A protein surface that mixes exposed hydrocarbon with arginines and open backbone poses a problem of balance: a partner has to cover the nonpolar parts without stranding the polar groups beside them, which lose their water as the surfaces meet. The AlpA family phage regulatory protein from Alteromonas presents such a site, assembled from helices, loops and a little strand. Here a nanobody approaches it with three binding loops, CDR1, CDR2 and CDR3.

The target sequence is: MTHIPHLKILRKSEVAETLGISLSGVREKTVHGLLPPFISLGPKKIGYLSHEIQAVISALSVGQGDEEIRKLISELVGKRKQYSEAITQSLFRPVGAEL

The starting nanobody is: QVQLQESGGGLVQAGDSLRLSCAASGRTSDIARSGWFRQAPGKEREFVAGIYRPPTLTHYADFVKGRFTISRDNVKNTVYLQMNSLKPEDTAVYYCAASPDAVYGWNSEYFDYWGQGTQVTVSS

Folding the sequences together gives this model.
């Protein structure tokens, strides 16, 4: 049984507000691997996954340092494809096909 | 601006190894991620390997199957592609690319800076 997080997209300004930092601070942290790589939403539009931002906040709340956060982000990003495939499979799985 | 220059291509035999280098110059502090693409004659350019600024955050195309490793030397501003167990189907022009944006996704449209390419030819 795969546990799939609720997917919600936060805009860069929402991430900045949530973390209490500037927009340039969000970019700087993302470039240095202290926030996850963002998702393109179209021309010049980006977003972040809410559950990944919550995981970073959780790590910060218990005093984890930069290297621990970078490791966490690597793990979060590594699961993106798995979650996408699980959701798609559950949406398109035929009901009762075997019987 | 950022300028990229590939080197290390050549003619090798199947099973050989080759290391490509991509030297960056200009405003290299703006680079958030780099990647290698390749293009064989008559085919579309395809993603090979990518690396974000954290060196442990890497991605590989499925056809790589652990044969290639991307790495970066931040002192030299150089990205490497170590290619092992080369096959004739790896024959292509290999391009280095870079972007100021740490976006998820390795489509060529996400990259602002490109090198001129280096030819890799793998004979059987």
């Amino acid at each position: 049984m795969t546990h799939i997080p609720h997917l919600k997209i936060l805009r860069k300004s929402e991430v900045a507000e949530t973390l209490g930092i500037s927009l340039s601070g969000v970019r700087e942290k993302t470039v240095h691997g202290l926030l996850p790589p963002f998702i393109s939403l179209g021309p010049k539009k980006i977003g972040y996954l809410s559950h990944e931002i919550q995981a970073v906040i959780s790590a910060l709340s218990v005093g984890q340092g930069d290297e621990e956060i970078r490791k966490l982000i690597s793990e979060l990003v590594g699961k993106r494809k798995q979650y996408s495939e699980a959701i798609t499979q559950s949406l398109f799985r035929p009901v009762g096909a075997e019987l | 601006q950022v300028q990229l220059q590939e080197s290390g291509g050549g003619l090798v035999q199947a099973g050989d190894s080759l290391r490509l280098s991509c030297a960056a110059s200009g405003r290299t502090s703006d680079i958030a991620r780099s990647g290698w693409f390749r293009q064989a004659p008559g085919k579309e350019r395809e993603f090979v390997a990518g690396i974000y600024r954290p060196p442990t955050l890497t991605h590989y195309a499925d056809f790589v199957k652990g044969r290639f490793t991307i790495s970066r030397d931040n002192v030299k501003n150089t990205v490497y592609l170590q290619m092992n167990s080369l096959k004739p189907e790896d024959t292509a022009v290999y391009y280095c690319a870079a972007s100021p944006d740490a976006v998820y996704g390795w489509n060529s449209e996400y990259f602002d800076y490109w090198g001129q390419g280096t030819q890799v030819t793998v004979s059987s």

Nothing here has been measured; all structures and outcomes are computed predictions. Residues are numbered sequentially along each chain, without an antibody numbering scheme.

In the starting model, binder A102 and Y104 in CDR3 form backbone-to-backbone hydrogen bonds with target F38, while the Y104 ring rests against target V77 and R80. CDR2 stretches from target V31, H32 and G33, across P37, to the helix bearing S74 and V77. CDR1 meets target V31 through binder A32. Each round mutates the best design so far, the incumbent, which is replaced only when a variant does better.

Round 1 makes the mutation P55I in CDR2, which leaves the nanobody a weaker predicted binder. The proline has no stable contact with the target, and the variant cannot be placed reliably, so there are no new contacts to explain the result. Proline restricts the backbone, and replacing it may alter the shape of this loop. The starting design remains the incumbent.

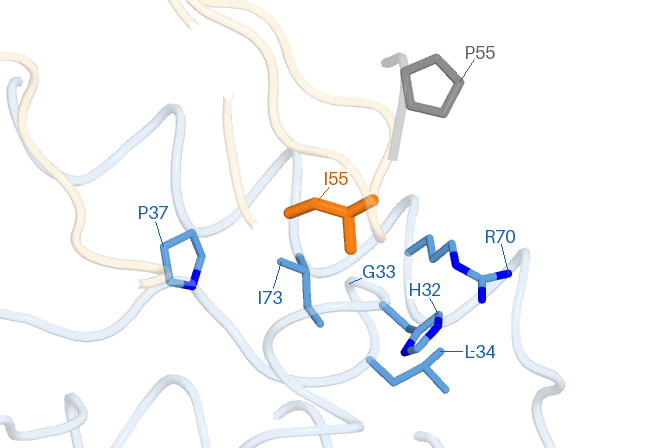
P55I, with the variant laid onto the earlier design's pose, showing the old side chain in gray, the new one in orange, and target residues including G33, P37, R70 and I73 in blue. Throughout, dashed lines are the polar contacts of just the one model drawn; the text follows the consensus of the predictions, so the two can differ.

Round 2 combines P54N in CDR2 with D101E in CDR3, and this form is predicted to perform better against the target than the incumbent. Binder P54 lies against target H32 and G33, whereas the asparagine leans on target R70 and hydrogen-bonds to its backbone. Binder T56 also gains a backbone hydrogen bond to target S74. At binder position 101, either acid contacts target F38. The new bonds suggest a better seated CDR2, although neither mutation is tested alone. Both are carried forward.

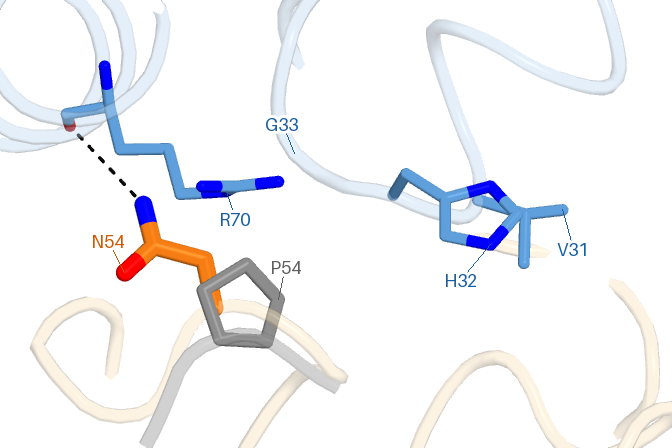
P54N beside target V31, H32, G33 and R70.

Round 3 pairs E101F with Y104Q, and the variant's computed affinity declines relative to the incumbent. Binder F101 touches target F38, as the glutamate does. Binder Q104 keeps the backbone bond to F38, hydrogen-bonds to target R80 and touches target I39, but gives up the tyrosine's packing against V77 and R80. The backbone bond from binder P100 to target R27 also disappears. A slim amide may be a poor substitute for a ring covering the helix, but the two mutations cannot be separated. Neither is kept.

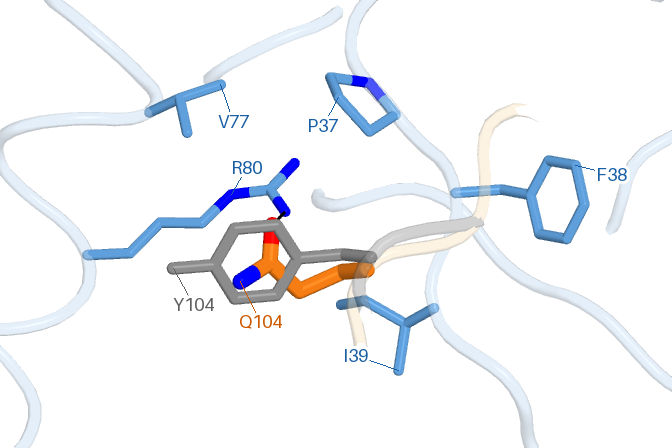
Y104Q among target P37, F38, I39, V77 and R80.

Round 4 returns to P55I, now alongside binder N54 and E101, and it leaves the nanobody a stronger binder in the model. Where proline makes no lasting contact, isoleucine settles against target G33, P37, R70 and I73, a patch between loop and helix that suits a branched hydrocarbon. Binder N54 moves from target R70 to H32 and hydrogen-bonds to the backbone of target V31. Binder E101 gains a salt bridge with target R27, while binder L57 loses touch with target P37. The same mutation thus has opposite effects in two backgrounds, plausibly because the neighboring proline at binder position 54 is now gone. I55 joins the incumbent.

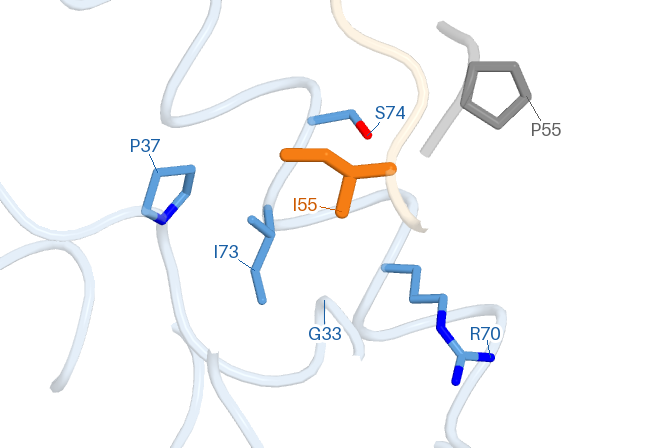
P55I with target G33, P37, R70, I73 and S74, the old binder laid onto the new pose.

Round 5 introduces L57I and Y110H, a form predicted to perform on a par with the incumbent. Binder I57 adds target S74 to the leucine's contact with target V77, and binder T56 gains a further hydrogen bond to S74. At binder position 110, histidine only grazes target S40, just as tyrosine does. The added contacts bring no evident net benefit, and the incumbent stands.

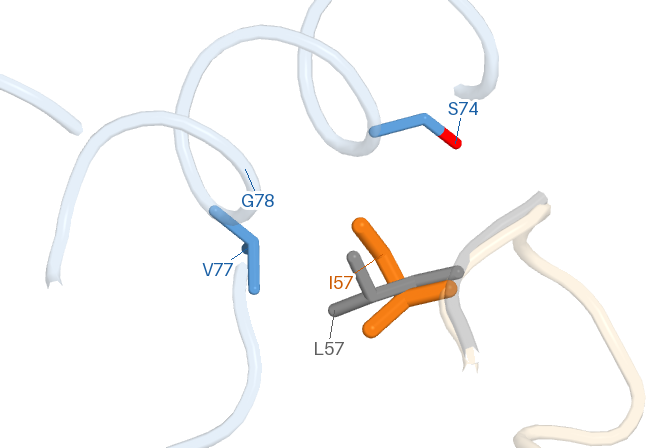
L57I next to target S74, V77 and G78.

Round 6 tests Y110W in CDR3, and in silico the affinity improves over the incumbent. Tyrosine scarcely reaches target S40, but tryptophan lies against both S40 and target F38. Its fused rings probably span a gap that the single rings of tyrosine and histidine leave open, covering more nonpolar surface. W110 is retained.

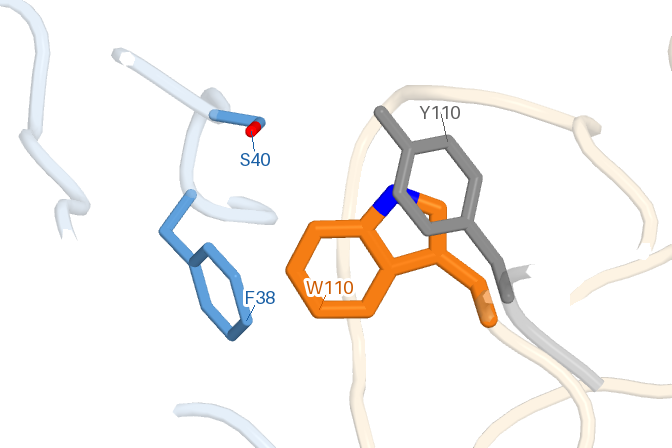
Y110W with target F38 and S40.

Round 7 makes L57V, which yields a stronger predicted binder. Valine keeps the leucine's contact with target V77 and adds target S74, while binder T56 gains a hydrogen bond to that serine. A compact side chain may let the loop sit more comfortably on the helix. Isoleucine produces the same contacts in round 5, however, in a different background and without a gain, so contacts alone do not explain the advantage. V57 is carried forward.

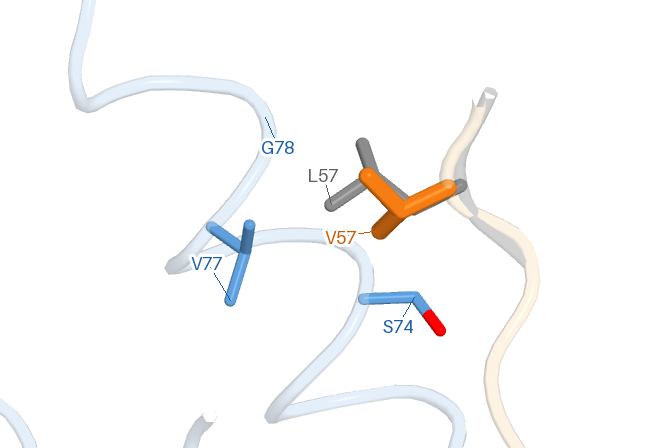
L57V next to target S74, V77 and G78.

Round 8 brings together T56D and P100T, and against the target this form is expected to outperform the incumbent. Binder D56 preserves the backbone bond to target S74 but loses the threonine's additional hydrogen bond. Binder P100 only brushes target R27 and V31, whereas T100 makes a backbone hydrogen bond to R27. Releasing the proline's constraint may help CDR3 settle, and an added acid may suit an arginine-bearing site, but neither mutation can take the credit alone. Both enter the incumbent.

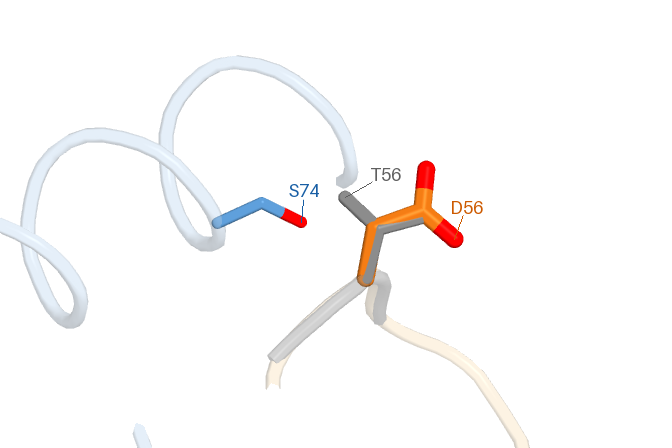
T56D beside target S74.

Round 9 combines Y52S, I55R, V103P and Y104I, and the computed affinity falls far below the incumbent's. In the incumbent, binder Y52 covers target P37, I55 occupies the adjoining patch, V103 meets target F38, and Y104 lies on target V77 and R80. The variant has no trustworthy bound arrangement, so any cause is inferred. It removes two aromatic rings, brings a positive charge near target R70, and puts proline in the segment that pairs with the target backbone. The set is discarded.

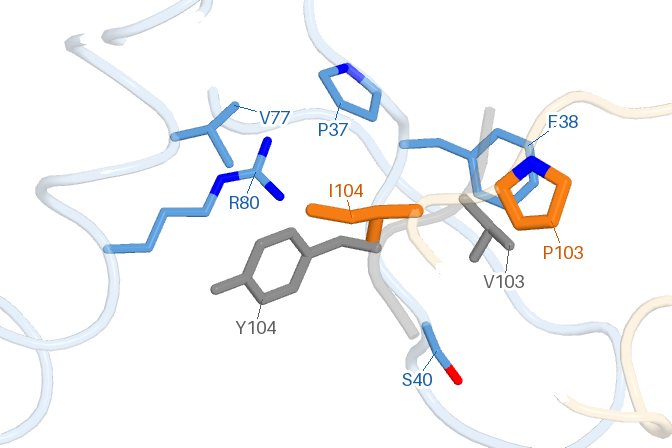
Y104I and V103P with target P37, F38, S40, V77 and R80.

Round 10 pairs S29T in CDR1 with I55V, leaving a weaker binder by prediction. Binder S29 has only glancing contact with target V31 and H32, and T29 has none that persists. Binder V55 still meets target G33, R70 and I73 but no longer reaches P37. Being one carbon shorter, valine probably underfills the patch, though a contribution from S29T cannot be excluded. The incumbent is unchanged.

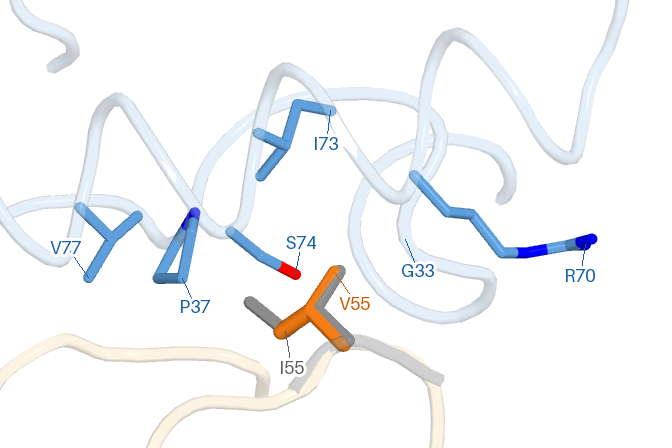
I55V among target G33, P37, R70, I73, S74 and V77.

Round 11 tests A102G, and the modelled form performs about as well as the incumbent. Removing the methyl group removes a contact with target T30, and binder E101 slips off target F38. The backbone bond from binder position 102 to F38 survives, suggesting that the main chain matters more here than the side chain. The mutation is not adopted in this round.

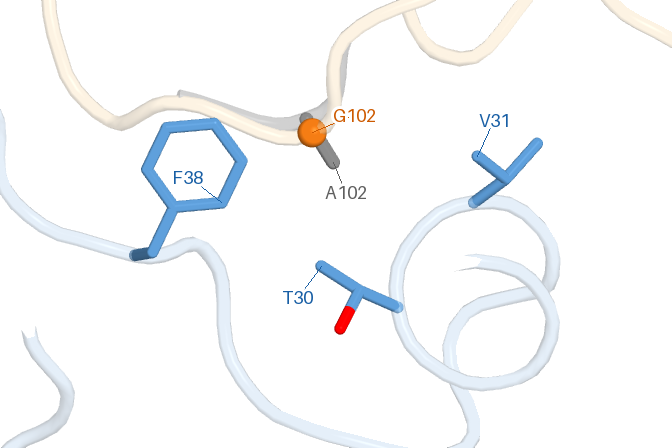
A102G with target T30, V31 and F38.

Round 12 introduces S29F, R33Q, A102G and E109S, and in silico the affinity rises above the incumbent's. Binder F29 replaces the serine's faint contacts with a backbone hydrogen bond to target H32. Binder G102 again gives up target T30 while holding its bond to F38. Binder positions 33 and 109 make no consistent target contact before or after. Since A102G alone is neutral, the gain presumably involves the other mutations, perhaps through the new CDR1 bond or an indirect effect on loop shape. All four are kept.

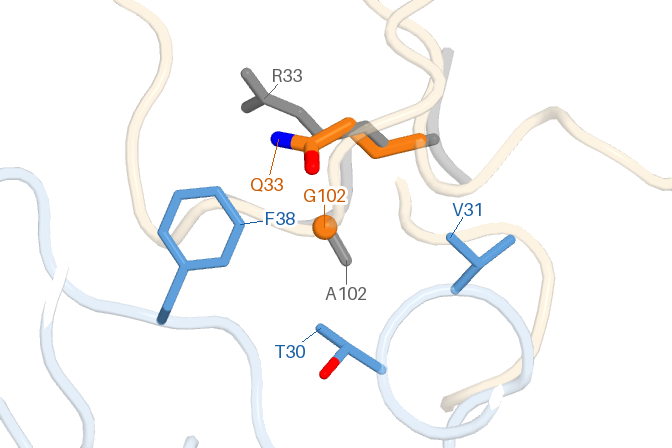
A102G and R33Q, shown with target T30, V31 and F38.

Round 13 combines F29N, Y52D, I55W and V103I, which leave the nanobody a far weaker predicted binder. In the incumbent, these positions bond to target H32, cover the patch around target P37 and touch target F38. The model cannot settle on a placement for the variant. Tryptophan may be too bulky for the isoleucine's space, and aspartate is an unlikely replacement for an aromatic ring lying on proline, but no single cause is isolated. None of the mutations is retained.

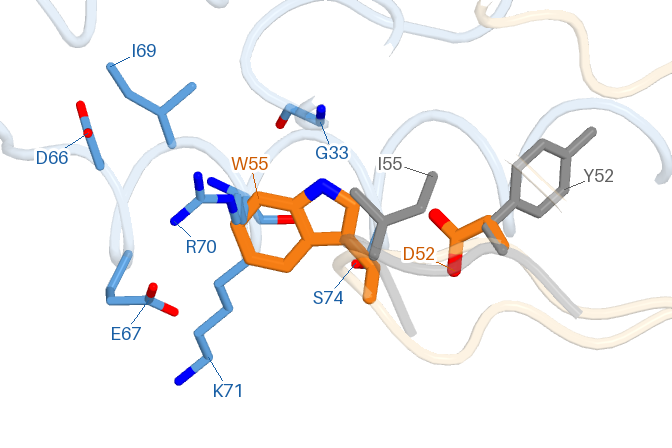
I55W and Y52D, with the variant laid onto the earlier design's pose, near target residues including G33, E67, R70 and S74.

Round 14 makes D30E in CDR1, and this form is predicted to match the incumbent. Both acids merely skim target V31, so the extra methylene appears to find nothing useful at this edge of the interface. The binder keeps D30.

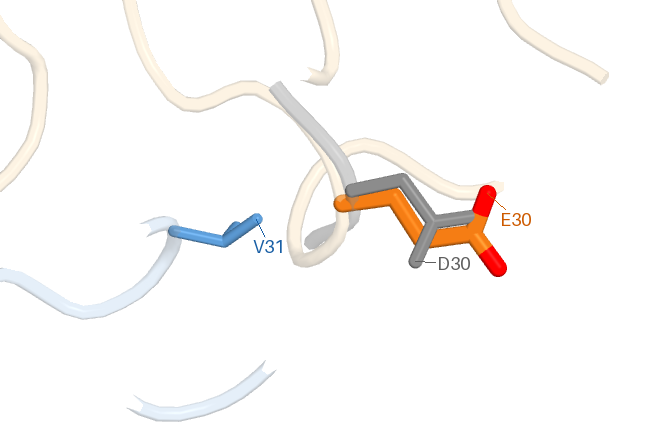
D30E beside target V31.

Round 15 pairs N54V with E101K, and the computed affinity is on a par with the incumbent's. Binder V54 contacts target H32 and R70 but lacks the asparagine's bond to the backbone of target V31. Binder K101 stays against target F38 without the salt bridge to target R27, and binder T100 loses its backbone bond to that arginine. Tolerance of these losses, even with a charge reversal, suggests that these polar links add little net stability, perhaps because water competes well for them. The incumbent stays.

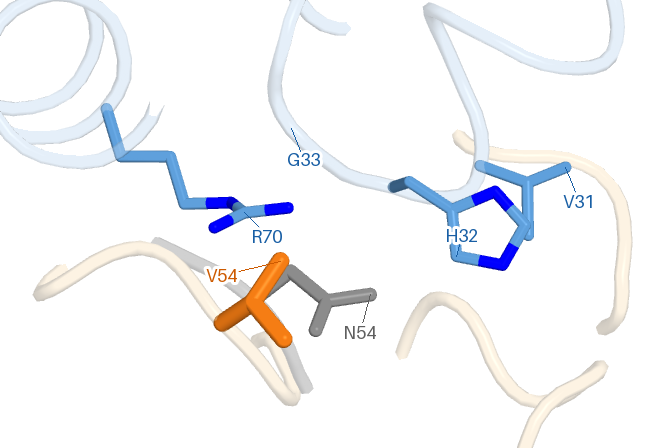
N54V beside target V31, H32, G33 and R70.

Round 16 tests N54A, which leaves an equally good binder in the model. Alanine keeps the contact with target H32 and loses the bond to the target V31 backbone, while binder R53 gains a hydrogen bond to H32. Either the new bond compensates or the old one is worth little. The binder retains N54.

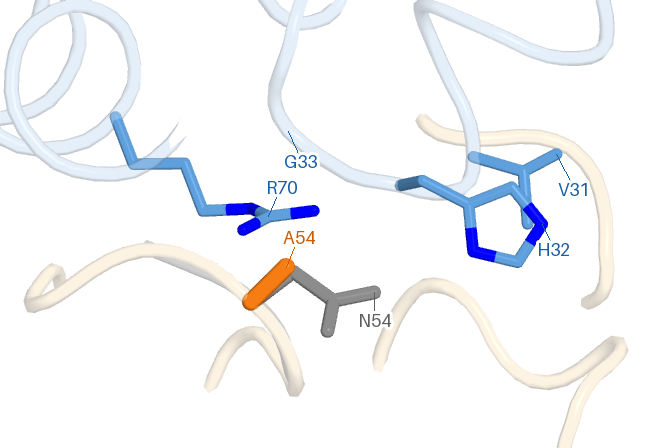
N54A beside target V31, H32, G33 and R70.

Round 17 makes I55L, and against the target this form is expected to perform level with the incumbent. Leucine meets target G33, P37, R70 and I73, just as isoleucine does. Taken with the valine variant, this suggests that nonpolar volume and reach matter more than the position of the branch. I55 stays in the binder.

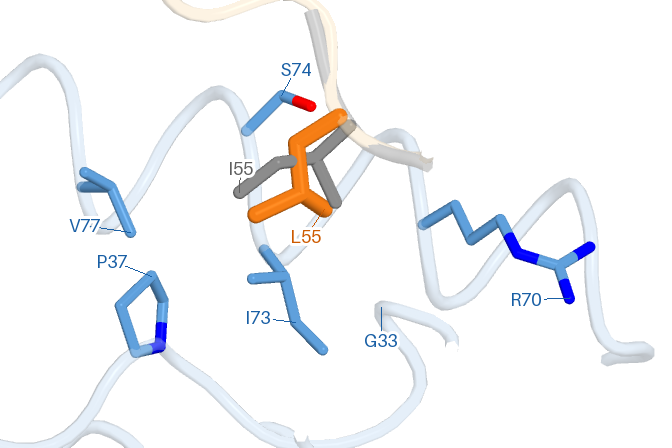
I55L among target G33, P37, R70, I73, S74 and V77.

The best design overall is the incumbent established in round 12. It carries S29F, R33Q, P54N, P55I, T56D, L57V, P100T, D101E, A102G, E109S and Y110W. It is predicted to bind far better than the starting nanobody, and its interface is modelled with confidence.

Its sequence is: QVQLQESGGGLVQAGDSLRLSCAASGRTFDIAQSGWFRQAPGKEREFVAGIYRNIDVTHYADFVKGRFTISRDNVKNTVYLQMNSLKPEDTAVYYCAASTEGVYGWNSSWFDYWGQGTQVTVSS

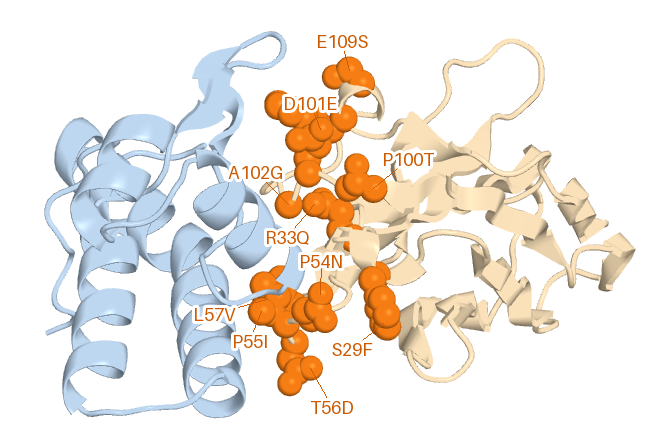
The whole final complex, with the target in pale blue, the binder in pale orange, and side chains that differ from the start as orange spheres.

The predictions favor a binder that pairs with the backbone of target F38 and surrounds that pairing with well-sized nonpolar side chains. In CDR3, binder positions 102 and 104 supply the backbone bonds, with alanine or glycine serving at 102. The favored design keeps valine at 103 against target F38 and tyrosine at 104 over target V77 and R80, while tryptophan at 110 reaches target F38, S40 and I46. In CDR2, it has tyrosine at 52 on target P37, a compact valine at 57 against target S74 and V77, and isoleucine at 55, where leucine does equally well, between target G33, P37, R70 and I73. The benefit at 55 depends on context, appearing only once binder P54 and D101 have been replaced.

The polar contacts look more negotiable: binder position 54 accepts asparagine or alanine, and the salt bridge to target R27 can be lost without a net predicted penalty. The changes to avoid, with the caution that each is seen only alongside other mutations, are a shorter, much bulkier or positively charged residue at binder position 55, loss of the aromatic rings at 52 and 104, and proline within the segment that pairs with the target's backbone.